Student: A tryptophan on a helix, with isoleucines nearby, marks this site on a TIGR04255 family protein from the Terrabacteria group.

The target is: MGRTYTHPPIVEAVCEFRLSPETQWDLAIPGLLYETLRDRFPHRESRLLPELGIEQSQEGIRQEIRTSERILFFAEDRRMFIQVGPRLIAVNCLKPYPTWTQFKPIIAQTWQSLINTVVVKGIDRIGLRYINQINLA

The starting nanobody is: QVQLVESGGGLVQPRGSLRLSCAASGFNFRALLMSWYRQAPGKEREMVSTIISFIDIINYSDSVKGRFTISRDNAKNTVYLHMNSLKPEDTAVYYCNAISLGGSPWGQGTQVTVSS

Folding the sequences together gives this model.
């Protein structure tokens, strides 16, 4: 395999929620979320995100590119978008930085849509990257 | 190392009120997100409310919105769930959960029973 995917766009702001493994997640959930978020995020895309895997075996070292599927909901300006994966939802904004006044309500709306759509049984991780606040659990 | 203790449950009449408390103990505890969950008999645990402590984002499930209020007291390391207009379907064990840099502890739960 001779081609490597380039990096995803650099995201200046992200808030990510990763749900616990016992939270049930099925193929209908991204569509249900879209129905609640489409007024602000009307453009839906599937993306395969590359991950570089390196395995060592009896046959030697093998490099492979693994992909994970994400569903993206973009705002009209395509700067702000929601990322949806199995048991994961994230609010993302590309440069230039959103103000906190712009970013915070979108986080709240997105999280609300998720907790109304999925029976959340626990949260494994919350991540926030923003100019003045970087938090991981 | 970090413990969460829920309190304030009990038996209450319909349309009554209760305040649940979730007190965190342990040195240098700092929650990034605190949540209330509930589990009714024969049902799966479900989220009721969240508070993302550093950015003051508060959310409620639709089943409790307008009736329940989450709040916090950072000086006491305590999160509250103020429950008003209680209904028999609110009967459940209520659990507190925190997500922190040092772990994600759960409380042991406090029983809320709303008589029919």
């Amino acid at each position: 395999m001779g081609r490597t995917y380039t990096h995803p766009p650099i995201v200046e702001a992200v808030c990510e929620f990763r749900l616990s493994p016992e939270t049930q997640w099925d193929l209908a959930i991204p569509g249900l979320l879209y129905e609640t978020l489409r007024d602000r995020f009307p453009h839906r895309e599937s993306r395969l995100l590359p991950e570089l895997g390196i395995e060592q075996s009896q046959e030697g070292i093998r490099q492979e590119i693994r992909t994970s599927e994400r569903i993206l909901f973009f705002a009209e300006d395509r700067r702000m978008f929601i990322q949806v994966g199995p048991r994961l939802i994230a609010v993302n904004c590309l440069k230039p930085y959103p103000t906190w006044t712009q970013f915070k309500p979108i986080i709240a709306q997105t999280w609300q849509s998720l907790i109304n759509t999925v029976v959340v049984k626990g949260i494994d991780r919350i991540g926030l990257r923003y100019i003045n606040q970087i938090n991981l659990a | 190392q970090v413990q969460l203790v829920e309190s304030g449950g009990g038996l209450v009449q319909p349309r009554g009120s209760l305040r649940l408390s979730c007190a965190a103990s342990g040195f240098n505890f700092r929650a990034l997100l605190m949540s209330w969950y509930r589990q009714a008999p024969g049902k799966e645990r479900e989220m009721v409310s969240t508070i993302i402590s550093f950015i003051d984002i508060i959310n409620y499930s639709d089943s409790v919105k307008g009736r329940f209020t989450i709040s916090r007291d950072n000086a006491k390391n305590t999160v509250y769930l103020h429950m008003n207009s209680l209904k028999p379907e609110d009967t459940a064990v209520y659990y507190c959960n925190a997500i922190s840099l040092g772990g994600s502890p759960w409380g042991q739960g406090t029983q809320v029973t709303v008589s029919s």

How do they meet?

Tutor: All structures and outcomes here are computed predictions, plausible but unmeasured. Numbering is sequential along each chain, with no antibody scheme. Binder Thr50 rests against that tryptophan, Trp111, while binder Leu33 and Ile99 cover target Ile123 and Ile126. Framework Glu44 and Arg45 form salt bridges with target Lys121 and Glu22.

Student: Do Phe29 to Ile and Arg30 to Pro in the binder favour complex formation?

Tutor: They are predicted to, and become the baseline. In CDR1, neither old residue has a steady target contact. Ile29 also has none, and Pro30 only grazes target Ala137, so contacts hardly explain the gain.

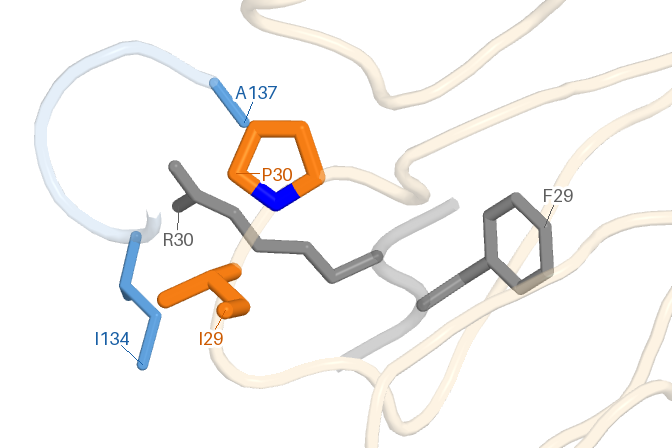
Phe29 to Ile and Arg30 to Pro, old side chains gray and new orange, with target Ile134 and Ala137 in blue. In every panel, a dashed line is a polar contact in that particular model; a bond that most other predictions lack is treated as absent in the text.

Student: Is Leu33 to Gly a favourable substitution?

Tutor: Yes, in the prediction, and it joins the baseline. This CDR1 position gives up contact with target Trp111 and Ile126. The binder shifts, its Tyr37 hydrogen-bonds to the backbone of target Ile123, and its Glu46 replaces Glu44 in pairing with target Lys121. Removing bulk may allow better seating.

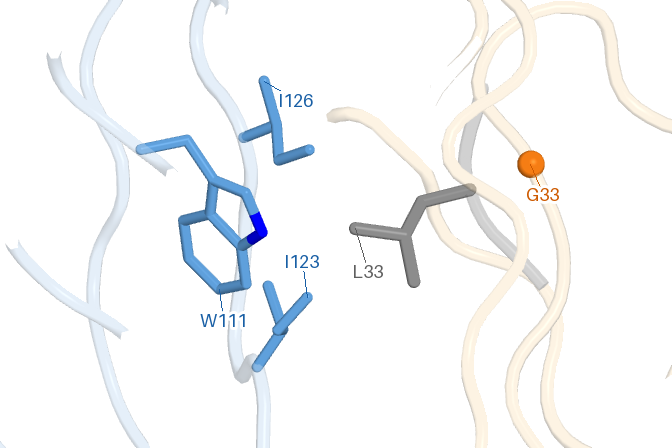
Leu33 to Gly, with target Trp111, Ile123 and Ile126.

Student: Does Ala31 to Pro leave binding increased, decreased or unchanged?

Tutor: Predicted binding is about unchanged, so the baseline stays. Neither residue at this CDR1 position steadily touches the target.

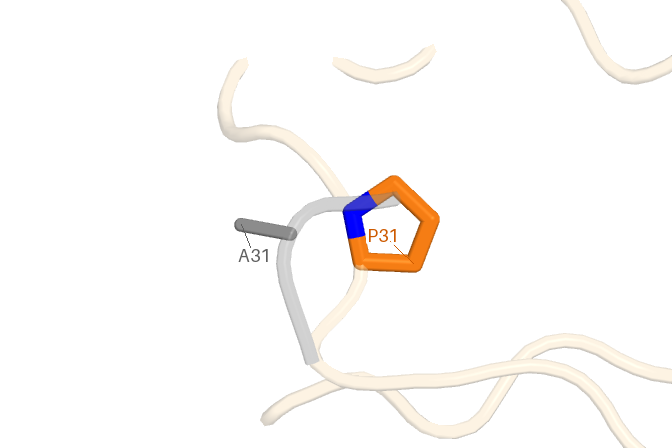
Ala31 to Pro, with no target residue close enough to draw.

Student: True or false: Phe54 to Tyr with Ser100 to Asn would outperform the baseline.

Tutor: False, it is expected to fall far short. In CDR2, Phe54 nestles against target Cys15, Trp100, Ile126 and Leu128, whereas tyrosine only brushes Ile126 in a shifted pose. Its hydroxyl may suit this nonpolar patch poorly. However, CDR3 changes too, with Asn100 gaining a hydrogen bond to the backbone of target Ile126.

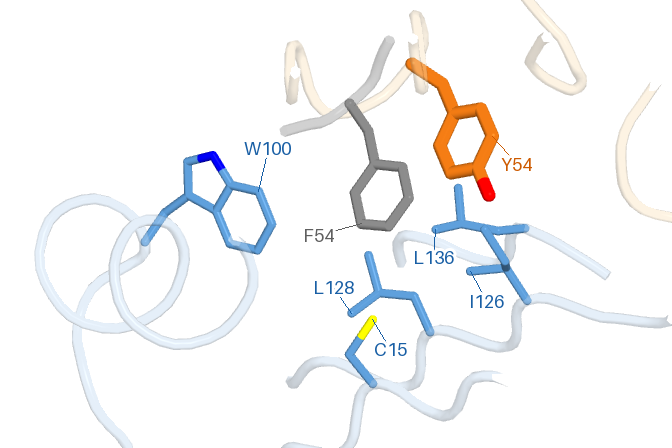
Phe54 to Tyr, with target Cys15, Trp100, Ile126 and Leu128.

Student: Predict the effect of Asn59 to Ser with Ser100 to Lys.

Tutor: Complex formation is predicted to be disfavoured. CDR2's Asn59 hydrogen-bonds to target Trp111 and Gln112 and lies against Ile115; the shorter serine keeps only the Trp111 bond. Binder Lys100 merely skims the target, and the pose moves. Either substitution could be responsible.

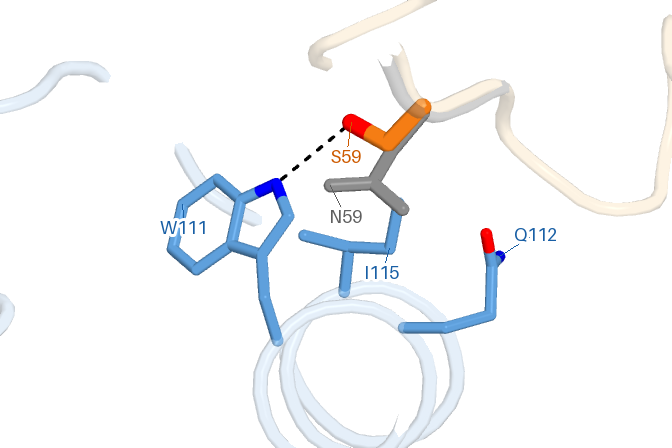
Asn59 to Ser, the old binder overlaid on the new pose, with target Trp111, Gln112 and Ile115.

Student: Is the complex favoured or disfavoured by Thr50 to Ile with Ile55 to Trp?

Tutor: Strongly disfavoured, as modelled. In the baseline's CDR2, Thr50 hardly reaches target Ile123, while Ile55 fits against the target helix at Lys104, Ile107 and Ala108. Tryptophan may be too bulky there, but the variant has no reliable pose to inspect.

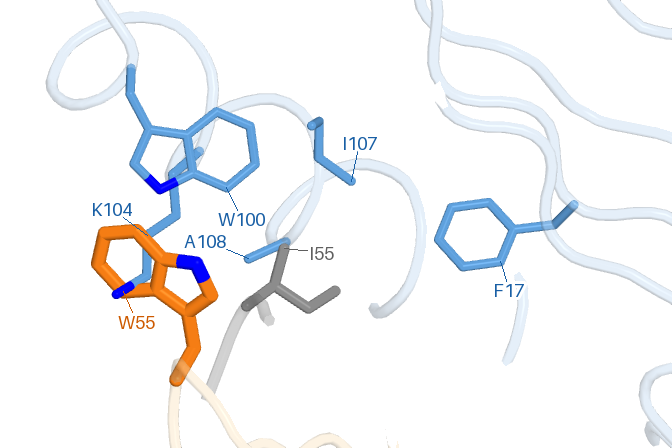
Ile55 to Trp, overlaid on the earlier pose, with target Lys104, Ile107 and Ala108.

Student: Could you say whether Ile52 to Val with Phe54 to Leu is favourable?

Tutor: It is predicted to be very unfavourable. In CDR2, Val52 keeps the contact with target Trp111. Leu54 retains target Trp100 and Leu128 and adds Leu136, but loses Cys15 and Ile126. Leucine may fill the patch less well than a flat ring, though the two substitutions are not separated.

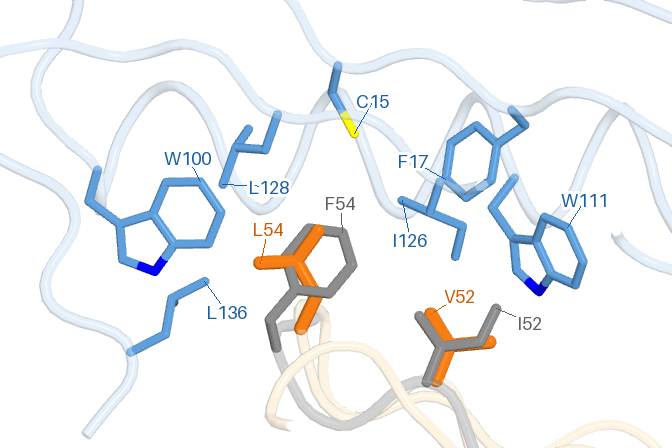
Ile52 to Val and Phe54 to Leu, with target Cys15, Trp100, Trp111 and Leu128.

Student: Classify the effect of Ile55 to Thr on binding.

Tutor: Greatly decreased in the prediction, with no dependable placement of the binder. Threonine is smaller and polar, so it probably cannot replace isoleucine's hydrophobic fit against target Ile107, Ala108 and the carbon chain of Lys104.

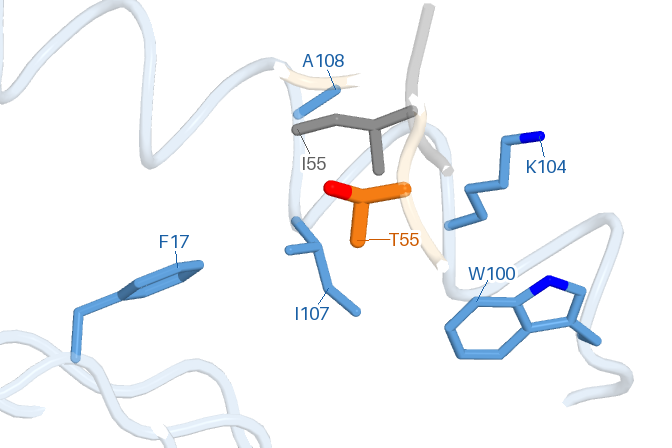
Ile55 to Thr, with target Lys104, Ile107 and Ala108.

Student: True or false: Leu32 to Tyr would beat the baseline.

Tutor: False, it is expected to bind far worse. Both CDR1 residues only brush target Ile126, with tyrosine also grazing Leu128. Binder Glu46 and Met47 lose their bonds to target Lys121, although binder Glu44 gains one. The local contacts do not explain so large a drop.

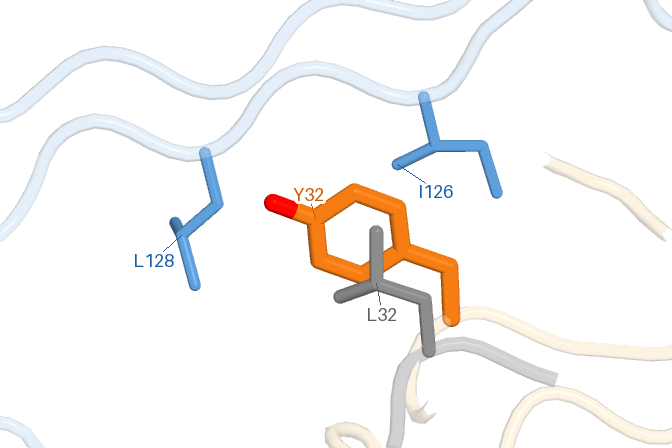
Leu32 to Tyr, with target Ile126 and Leu128.

Student: What is predicted for Ile55 to Pro with Ile99 to Leu?

Tutor: Complex formation is predicted to be strongly disfavoured, and no trustworthy pose emerges. In the baseline, Ile55 meets the target helix and CDR3's Ile99 meets target Ile126. Proline could distort CDR2 and reduce its packing, but Leu99 may contribute.

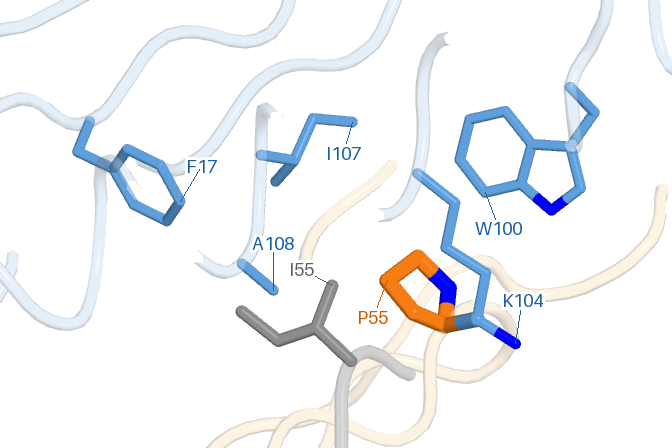
Ile55 to Pro, with target Lys104, Ile107 and Ala108.

Student: Does Asn28 to Thr favour or disfavour the complex?

Tutor: Neither; computed binding is about the same, and the baseline stays. This CDR1 position makes no lasting target contact with either side chain.

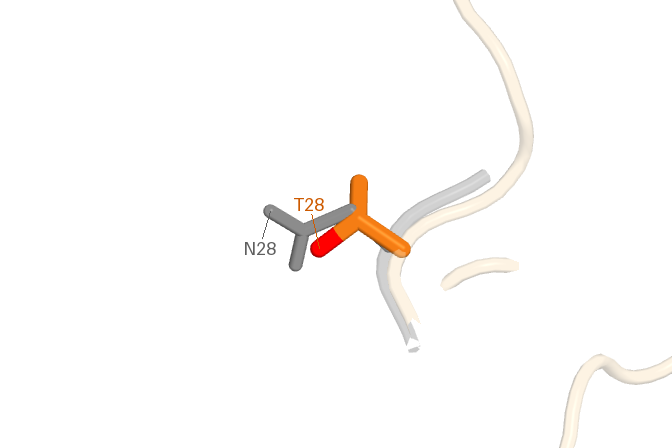
Asn28 to Thr, with no target residue close enough to draw.

Student: Is Phe54 to His with Leu101 to Phe a favourable change?

Tutor: No, it is modelled as very unfavourable, with an uncertain pose. Histidine is more polar than phenylalanine and may suit the patch around target Trp100 poorly. CDR3's Leu101 only skims target Arg125 through Leu128, but its replacement could also matter.

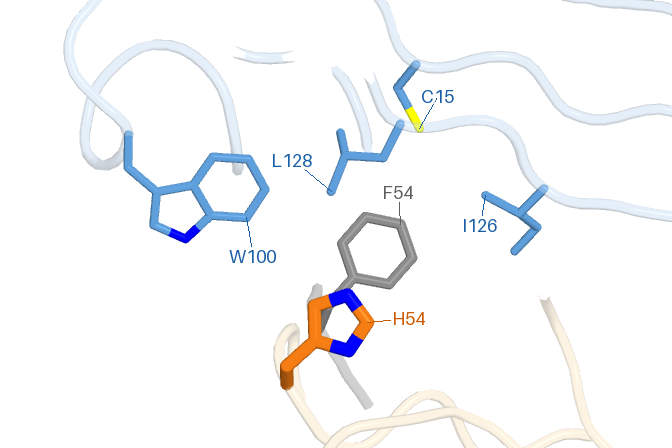
Phe54 to His, overlaid on the earlier pose, with target Cys15, Trp100, Ile126 and Leu128.

Student: How would you classify Phe54 to Lys?

Tutor: Predicted binding is greatly decreased. Lysine keeps target Leu128 and hydrogen-bonds to Gln133, but loses Cys15, Trp100 and Ile126. As a lone substitution, it is the clearest sign that this patch prefers a nonpolar ring.

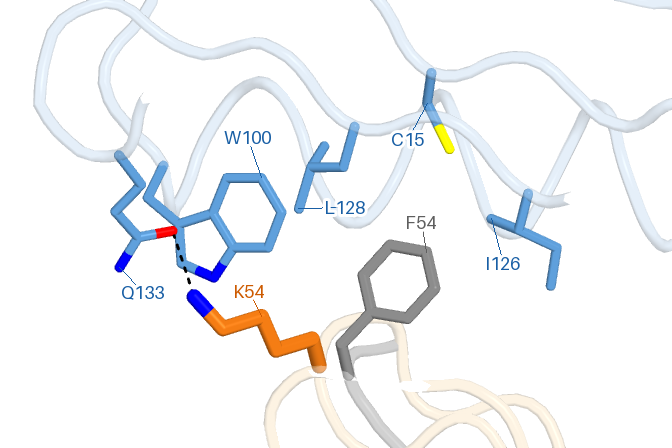
Phe54 to Lys, with target Cys15, Trp100, Leu128 and Gln133.

Student: True or false: Ala31 to Pro with Gly33 to Ser would outperform the baseline.

Tutor: True, as predicted, and both are carried forward. Pro31 has no steady contact, while Ser33 lightly touches target Ile126, which glycine does not. Binder Ile52 gains target Phe17, and binder Ile99 gains target Ile123. Since Pro31 alone is neutral, serine probably supplies the gain, perhaps with proline's help.

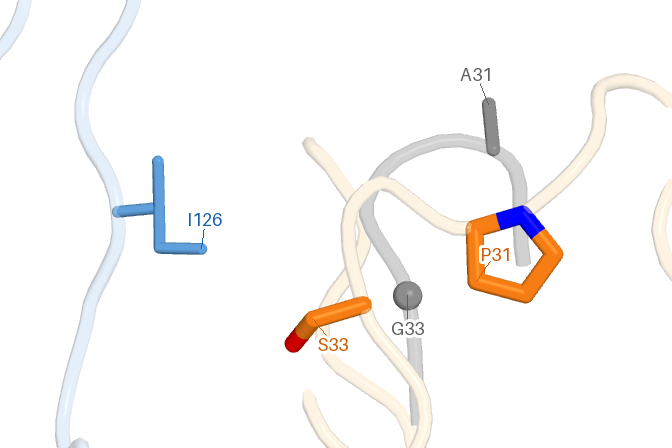
Ala31 to Pro and Gly33 to Ser, with target Ile126.

Student: Predict the outcome of Ser33 to Ile with Leu101 to Gly.

Tutor: Complex formation is expected to be disfavoured. Ile33 presses against target Phe17 and Ile126, but the pose shifts, breaking the bonds from binder Tyr37 and Glu46 to target Ile123 and Lys121. This echoes Leu33, suggesting that bulk here hinders seating, though Gly101 also loses light contacts with target Ile126 and Leu128.

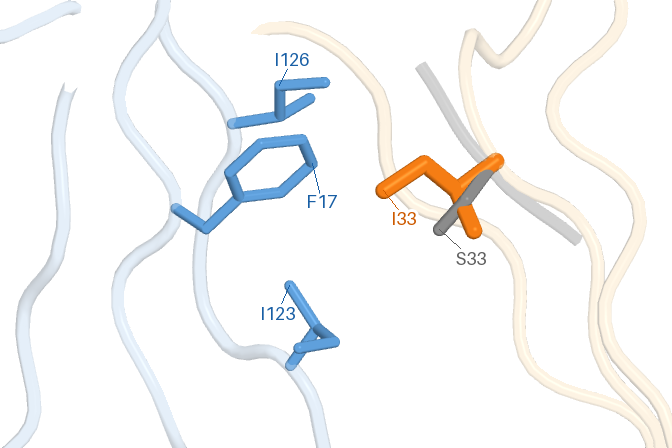
Ser33 to Ile, the old binder overlaid on the new pose, with target Phe17, Ile123 and Ile126.

Student: Is complex formation favoured or disfavoured by Asn59 to Trp?

Tutor: Disfavoured, in the prediction. Tryptophan lies against target Trp111 and Ile115 but loses the hydrogen bonds to Trp111 and Gln112. Added packing apparently cannot replace them.

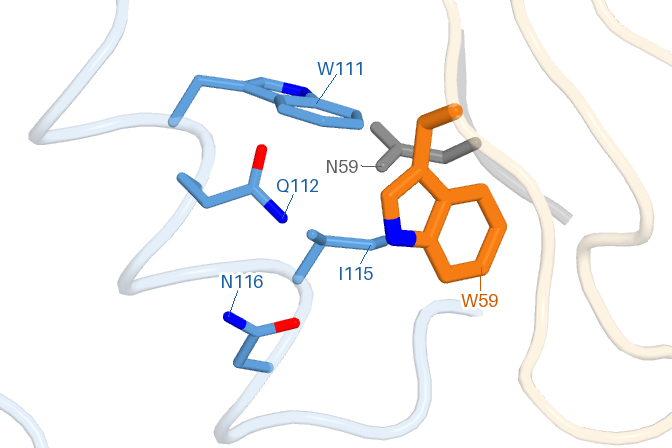
Asn59 to Trp, with target Trp111, Gln112 and Ile115.

Student: Which design is best overall?

Tutor: The one carrying Phe29 to Ile, Arg30 to Pro, Ala31 to Pro and Leu33 to Ser. It has a confidently modelled interface and is predicted to bind far better than the start.

Its sequence is: QVQLVESGGGLVQPRGSLRLSCAASGFNIPPLSMSWYRQAPGKEREMVSTIISFIDIINYSDSVKGRFTISRDNAKNTVYLHMNSLKPEDTAVYYCNAISLGGSPWGQGTQVTVSS

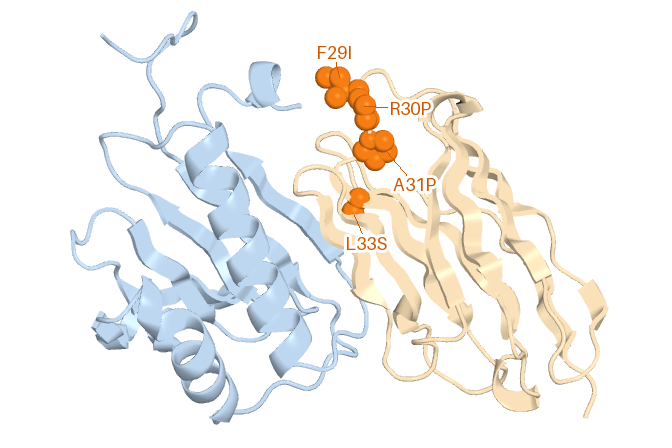
The final complex, target pale blue and binder pale orange, with side chains that differ from the start as orange spheres.

Student: What does this target want from a binder?

Tutor: The predictions favour a largely hydrophobic CDR2: Phe54 on target Cys15, Trp100, Ile126 and Leu128; Ile55 on target Lys104, Ile107 and Ala108; and Ile52 on target Phe17 and Trp111. Beside these, they favour the amide of binder Asn59, bonded to target Trp111 and Gln112.

They also favour a small residue at binder position 33. This seems to let framework Tyr37 reach the backbone of target Ile123, and framework Glu46 pair with target Lys121.

They argue against bulk at binder position 33, tyrosine at 32, and losing the hydrogen bonds at 59. Above all, they favour keeping Phe54 and Ile55, since every variant replacing either, alone or alongside another substitution, is predicted to bind far worse.